Interviewer: The target is a bacterial acyl carrier protein: MGLDTVELVMAVEDHFQIEIPDDIATTLDTVGLLHKFLVSQLQRRSLLPVDRARVFCELRDIICRQSGVEPEKVVPEAYFVRDLLLD

The starting design is a 70-residue minibinder: SEEAAAEFRRIYWRLKFKFYKMAAKLIKEEIEKQGGLSEEEKQEIRKSIKLEFDKEFRKVIKKIRKRIFA

Predicted starting complex, target first:
Amino acid sequence: MGLDTVELVMAVEDHFQIEIPDDIATTLDTVGLLHKFLVSQLQRRSLLPVDRARVFCELRDIICRQSGVEPEKVVPEAYFVRDLLLD
Amino acid sequence: SEEAAAEFRRIYWRLKFKFYKMAAKLIKEEIEKQGGLSEEEKQEIRKSIKLEFDKEFRKVIKKIRKRIFA
């Protein structure tokens, strides 16, 4: 967990207006895990089903902005550190 | 012991996350305070603040490791 990954978490919290507890944030190693957590938190405040695909697209945009990686590398199985080379 | 190592790892990652949150907030605030900075100048601020926080983190974690494994 480096400064880059912490900054990503903070950018995600700011964009989606949610809180990611520190102990949970350290367990979200892949894009898919973060996406699932985001959907679950957004669903708690919505009476209608959350648009999972839209959330993923927004998440991908944040990741690309923060890391500079190509959008096609941002897949659910990608590890932030190992695969997307965040520090 | 195995229990001490597990305790240290939990403290290590939680503390590192807190240190980098403080660093990230300070970096953002400093960039906003100065205003009009180039990307190169922003990166210099980021590197400087990260270096100071890494130094402090290493000092604190060294003390904690010594206490846990004493």

Where do they meet?

Designer: On the target's loop residues M1 and G2 and its helical residues L3, D4, V6, E7, V9, M10, D22, D23, A25 and T26, a mix of nonpolar and acidic surface. The binder approaches with two helices. All structures and binding outcomes here come from computer prediction, not measurement.

Interviewer: The first step swaps Y20H and R46K into the binder. Y20, on helix 1, packs against target G2, L3 and V6. R46, on helix 2, touches target L3 and forms salt bridges with D4 and E7. Tighter or looser?

Designer: Looser, in the prediction, with no reliable pose. Histidine offers less nonpolar surface, and lysine lacks arginine's broad charged group for spanning neighboring acids. Either could matter.

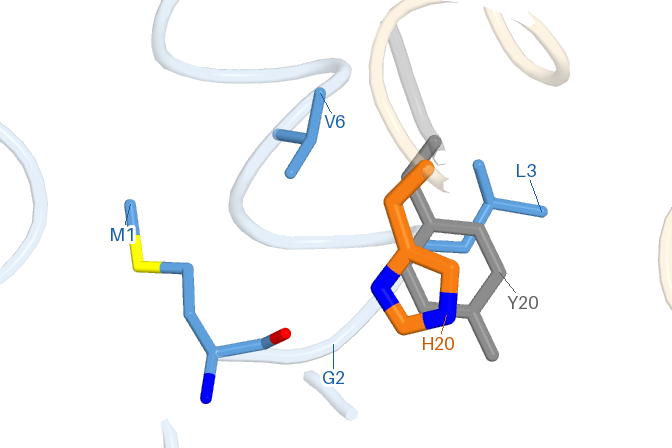
Y20H near target M1, G2, L3 and V6, with the old side chain gray, the new one orange and target residues blue. Each close-up shows one of several predicted models, with close polar atoms joined by dashes; only those that persist from model to model count as bonds in the text.

Interviewer: Back on the starting design, take K18H, Y20M and A24E, all on helix 1. K18 has no lasting contact, Y20 is as before, and A24 rests on target M10. Affinity-enhancing, reducing or neutral?

Designer: Predicted to be affinity-reducing, again without a dependable pose. Losing the ring might hurt, as might putting glutamate near an acidic surface.

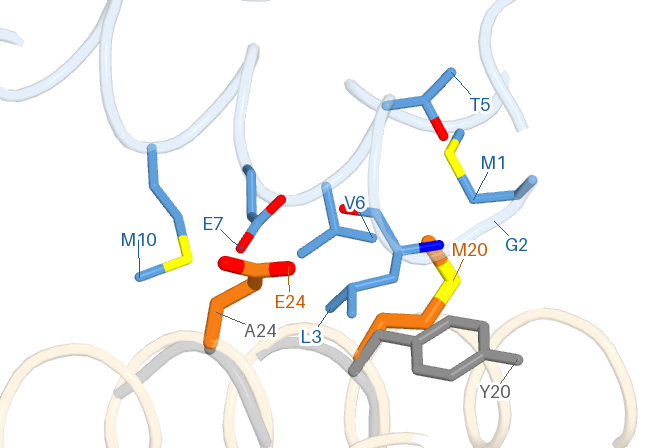
Y20M and A24E laid onto the earlier pose, near target L3, V6, E7 and M10.

Interviewer: Y12S and F17Y, on helix 1? Y12 has no stable contact, while F17 lies against target M1, V6, D22 and A25. Gain, loss or no change?

Designer: A predicted gain, and both swaps carry forward. Y17 keeps those contacts and adds target T26, while S12 stays clear. Binder W13 also reaches target T26, K16 reaches M1 and I27 reaches L3, though Y20 loses V6. Tyrosine's hydroxyl plausibly suits this partly polar patch, but Y12S may contribute.

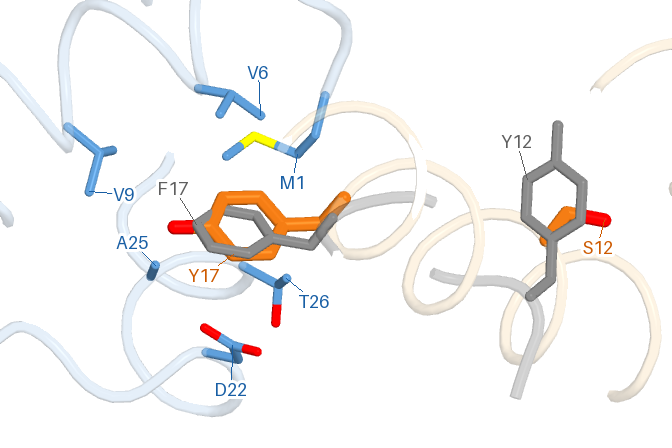
F17Y and Y12S, with target M1, V6, D22, A25 and T26.

Interviewer: Now Y20F, A24E and K25A. Y20 touches target G2 and L3, A24 meets target M10, and K25 just grazes it. How does this compare with the best design so far?

Designer: It is predicted to bind much more weakly, and no trustworthy pose emerges. Adding an acid and removing a lysine may both be unwelcome on an acidic target, and the lost hydroxyl is another suspect.

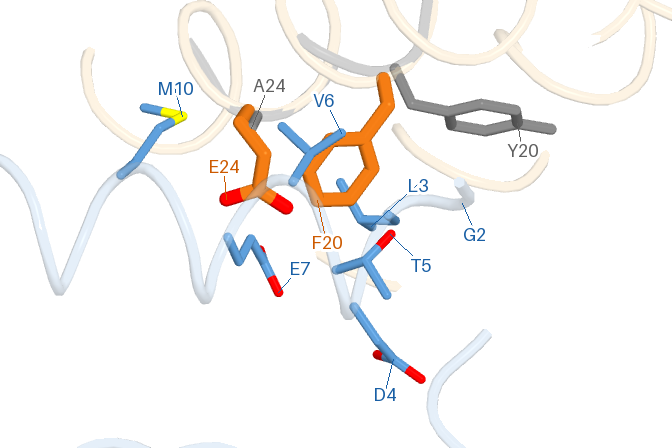
Y20F and A24E laid onto the earlier pose, near target G2, L3, E7 and M10.

Interviewer: R14L and Q34L replace helix 1 residues with no persistent target contact. Claim: binding stays about equal. True or false?

Designer: False; predicted binding improves, and both swaps stay. L14 packs against target D22, and binder K18 gains a salt bridge to that aspartate. L34 makes no lasting contact. Leucine may fit this edge more snugly than flexible arginine, though neither swap is tested alone.

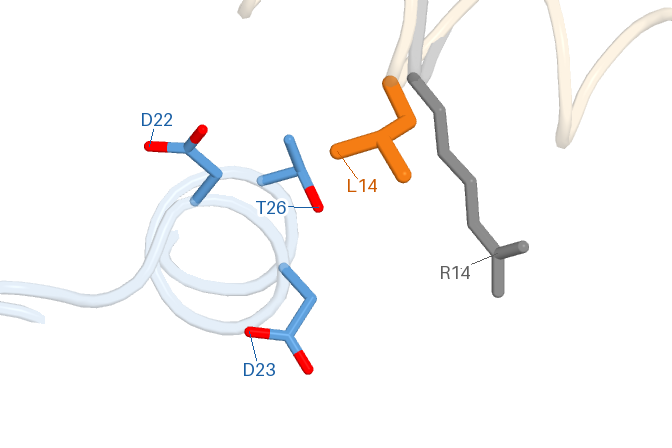
R14L beside target D22, D23 and T26.

Interviewer: K16R and K18Q, then. K16 touches target M1, and K18 makes that new salt bridge. Tighter or looser?

Designer: Much looser, by the prediction, with no credible pose. Glutamine cannot form the salt bridge, but there are no modelled contacts to tell us whether that is the cause.

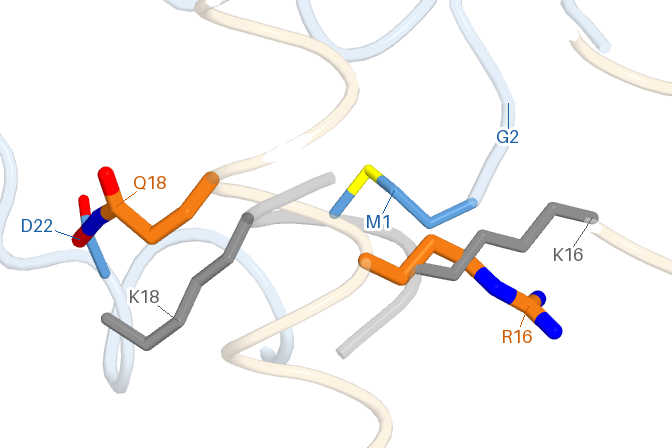
K16R and K18Q, with target M1, G2 and D22.

Interviewer: How would you classify A24E with R46A? A24 sits on target M10, while R46 packs against target L3 and E7 and pairs with the charges of D4 and E7.

Designer: Strongly affinity-reducing in the model, which finds no convincing pose. The pair removes a positive charge and adds a negative one near the target's acids, probably trading attraction for repulsion.

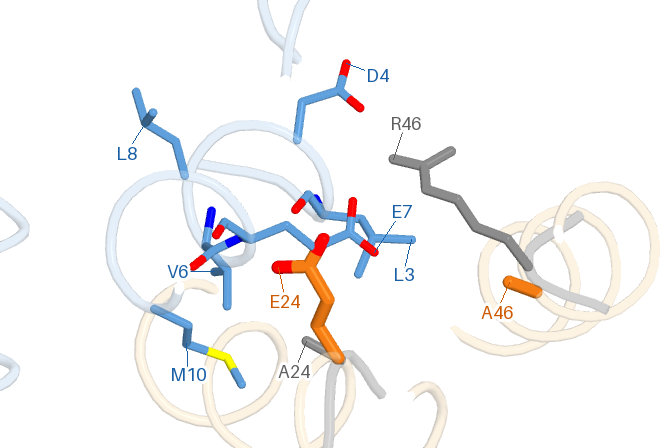
A24E and R46A laid onto the earlier pose, near target L3, D4, E7 and M10.

Interviewer: Next, K18F and K50M. K18 pairs with target D22. K50, on helix 2, touches target L3 and pairs with D87. Gain, loss or no change?

Designer: A large predicted loss. F18 still touches target D22 and M50 touches L3, but both salt bridges vanish and the pose shifts. Binder L14 moves from target D22 to T26, and binder I27 and R46 lose L3. Purely nonpolar replacements seem poor partners for those acids.

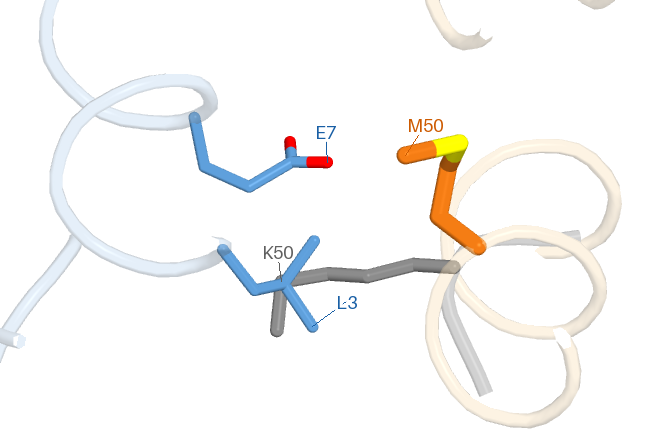
K50M near target L3 and E7, with the old binder laid onto the new pose.

Interviewer: Describe W13A, K16S and M22Q together, all on helix 1. W13 and K16 both lean on target M1; binder M22 has no regular partner.

Designer: Modelled binding is far weaker. A13 only brushes target T26, and S16 and Q22 hold no contact. Binder I27 and R46 lose target L3, although K50 gains a salt bridge to E7. Shortening both side chains at target M1 together may cost too much support.

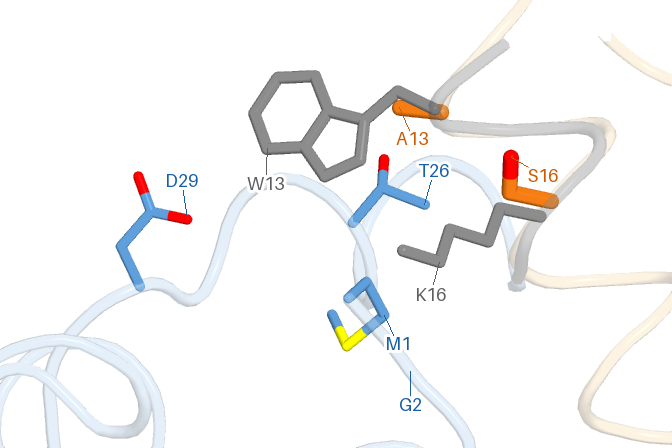
W13A and K16S, with target M1, G2, T26 and D29.

Interviewer: Consider W13A, K18Q and F53A. W13 touches target M1, K18 pairs with target D22, and F53, on helix 2, has no stable contact. Claim: this equals the best design so far.

Designer: False; it is predicted to bind better, and all three swaps carry forward. Q18 hydrogen-bonds to target D22, while A13 skims T26 and A53 stays clear. Binder Y20 regains target V6, A24 reaches E7 and K25 settles on M10. Binder K16 eases off target M1, I27 loses L3 and K50 loses D87. Helix 1 may seat better with less bulk. W13A and K18Q each appeared in a losing combination, so their effects apparently depend on the accompanying swaps.

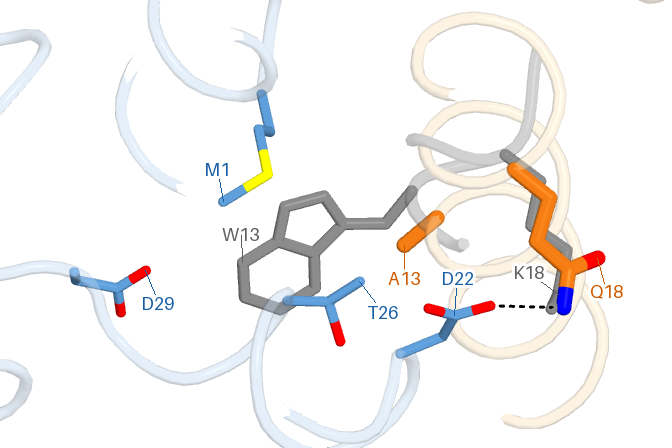
K18Q and W13A, with target M1, D22 and T26.

Interviewer: What about L14I and Y20F? L14 packs on target D22, and Y20 on target G2, L3 and V6. Tighter or looser?

Designer: Far looser, as computed. I14 moves to target D23, and binder A24 loses target E7. F20 keeps the same partners, so contacts explain little. Isoleucine's branching or the missing hydroxyl could be responsible.

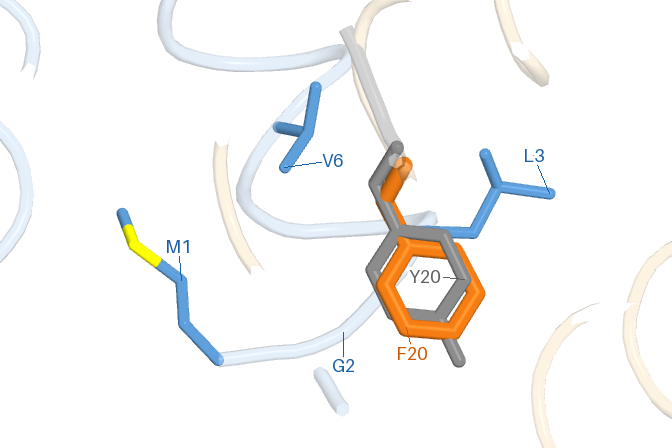
Y20F beside target M1, G2, L3 and V6.

Interviewer: Classify A24H with R46S. A24 nestles against target E7 and M10; R46 touches target L3 and bridges D4 and E7.

Designer: Sharply affinity-reducing in the prediction, with no reliable pose. Histidine may crowd a space that fits alanine, and serine has neither arginine's reach nor its charge.

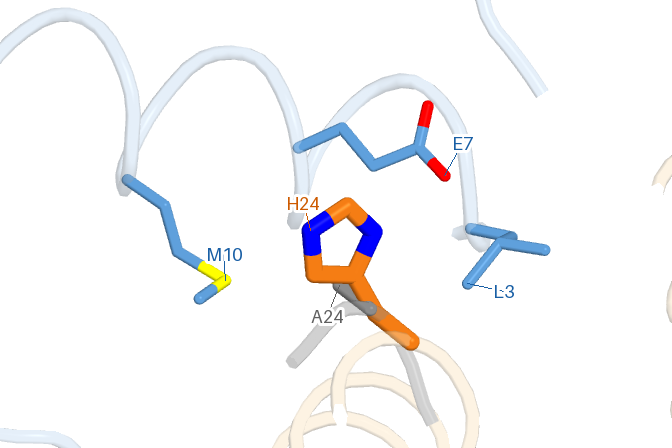
A24H near target L3, E7 and M10.

Interviewer: M22Q on helix 1 and K66A on helix 2 replace residues with no sustained target contact. Gain, loss or no change?

Designer: Essentially no predicted change, so neither is kept. Both replacements stay off the interface. That suggests M22Q was not the trouble in its earlier combination.

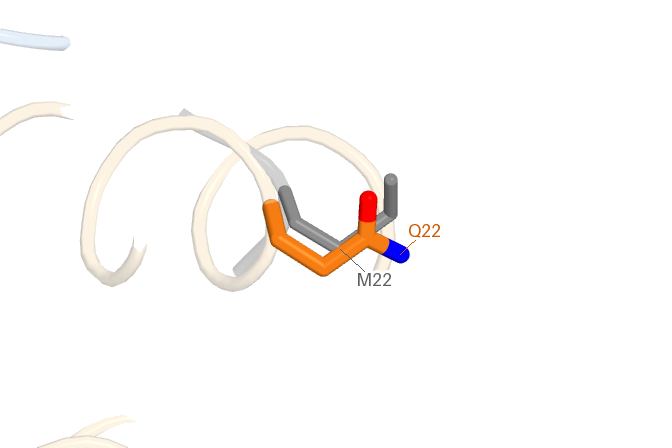
M22Q, with no target residue close enough to draw.

Interviewer: Describe Y20F with K21R. Y20 covers target G2, L3 and V6. Its neighbor K21 touches target V6 and forms a salt bridge with D22.

Designer: Expected binding is much weaker. F20 retains its contacts. R21 keeps target V6 and adds M10, but pairs with E13 instead of D22, and binder R46 loses target L3. The redirected charge may hurt, although Y20F also recurs in losing variants.

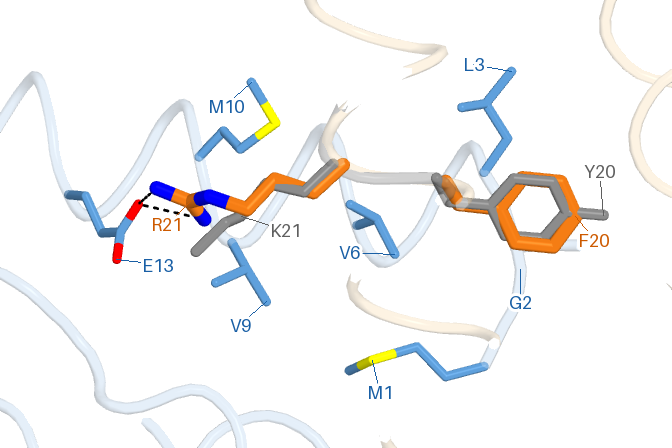
Y20F and K21R, with target G2, L3, V6, M10 and E13.

Interviewer: Take L14I, K16Q and Y17K. L14 touches target D22, K16 grazes target M1, and Y17 spans target M1, V6, D22, A25 and T26. Claim: binding is about equal.

Designer: False; the prediction is far worse. K17 touches only target D22, and I14 and Q16 have no lasting contacts. Binder Q18 loses its hydrogen bond, while K21 and K25 lose target V6 and M10, respectively. A slender lysine probably cannot replace the ring's broad surface, though the other swaps may share the blame.

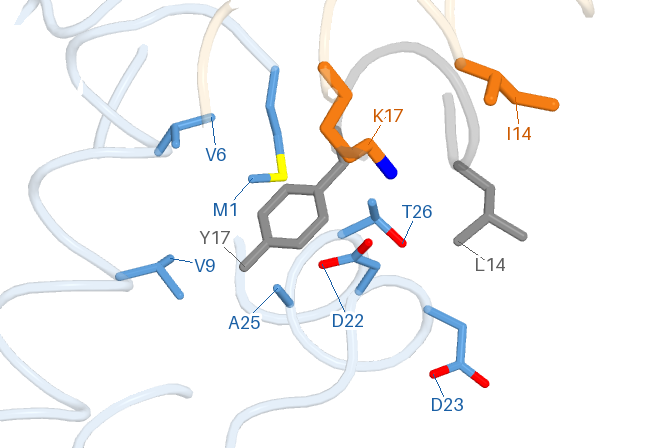
Y17K and L14I, with target M1, V6, D22, A25 and T26.

Interviewer: A4K, K16R and K47N? Binder A4, on helix 1, and K47, on helix 2, are off the interface, and K16 brushes target M1. Tighter or looser?

Designer: Neither, really, in the prediction, so the best design so far stands. R16 brushes target M1 just as lightly and the others stay clear. Position 16 seems to tolerate either long, positive side chain in this design.

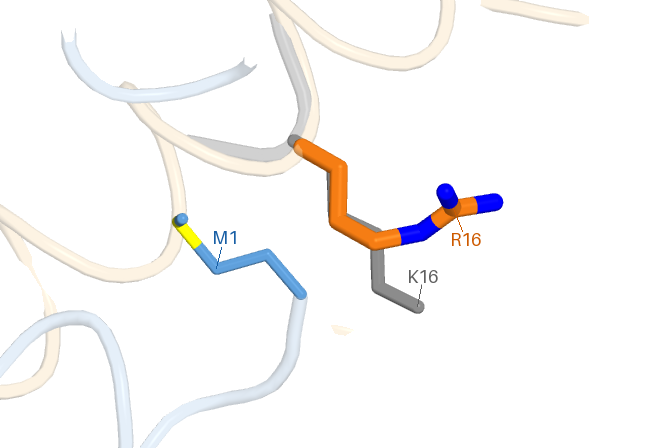
K16R beside target M1.

Interviewer: Classify Q18R, Y20L and K50R. Q18 hydrogen-bonds to target D22, Y20 covers target G2, L3 and V6, and K50 touches target L3.

Designer: Predicted to reduce affinity greatly, leaving no dependable pose. Extra positive charge does not rescue it. Leucine may be unable to reproduce tyrosine's flat packing, but the arginines could also fit badly.

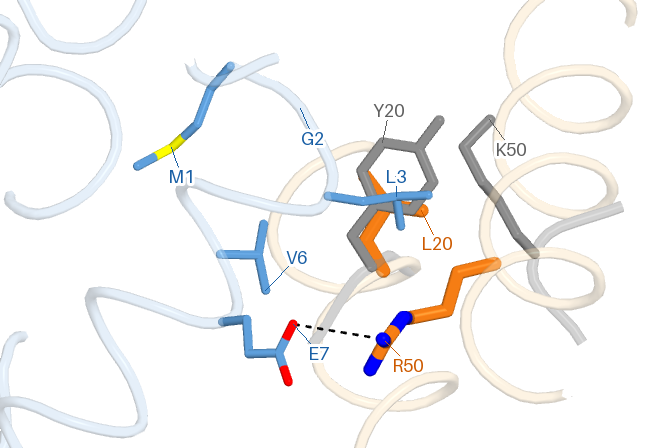
Y20L and K50R, with target G2, L3, V6 and E7.

Interviewer: Gain, loss or no change from K16L and R46K? K16 skims target M1, while R46 touches target L3 and pairs with D4 and E7.

Designer: A large computed loss, without a convincing pose. Since K16 contributes little contact, I suspect arginine's shape matters at 46 as well as its charge. An effect of K16L remains possible.

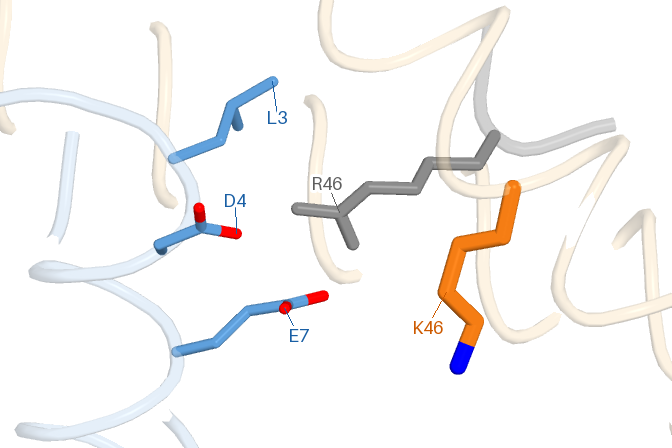
R46K near target L3, D4 and E7.

Interviewer: Describe R9E on helix 1 with E40G and L51G on helix 2. None of the old residues keeps contact with the target.

Designer: It is predicted to bind about as well as the best design so far, and is not kept. The replacements also stay off the interface, which probably explains why even a charge reversal is tolerated.

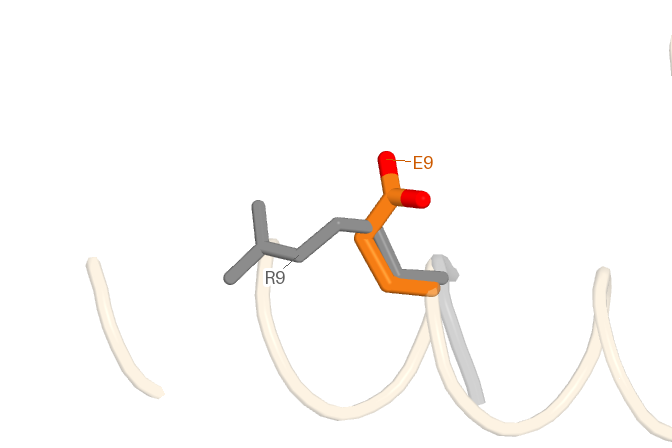
R9E, with no target residue close enough to draw.

Interviewer: Which design comes out best overall?

Designer: The one carrying Y12S, W13A, R14L, F17Y, K18Q, Q34L and F53A. It is predicted to bind far better than the start, with a confidently modelled interface.

Its sequence is: SEEAAAEFRRISALLKYQFYKMAAKLIKEEIEKLGGLSEEEKQEIRKSIKLEADKEFRKVIKKIRKRIFA

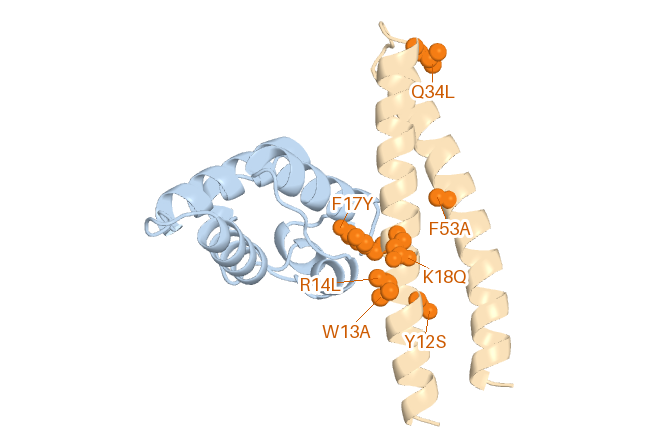
The final complex, with the target pale blue, the binder pale orange and side chains that differ from the start as orange spheres.

Interviewer: What does this target want from a binder?

Designer: The predictions favor broad rings on its nonpolar surface, bordered by partners for its acids. On helix 1, that means Y17 across target M1, V6, D22, A25 and T26, and Y20 over target G2, L3 and V6. Around target D22, they favor L14 for packing, Q18 for a hydrogen bond and K21 for a salt bridge. Small A24 fits against target E7 and M10, with binder K25 also on M10. On helix 2, R46 bridges target D4 and E7 and joins K50 against target L3.

They disfavor acidic or bulky side chains at binder position 24, lysine at 17, isoleucine at 14, and nonpolar replacements at 18 and 50 together. Every variant replacing Y20 or R46 fares worse, even with phenylalanine or lysine. Because the swaps always come in groups, these preferences are inferences, with the repeated patterns at 20, 24 and 46 the best supported.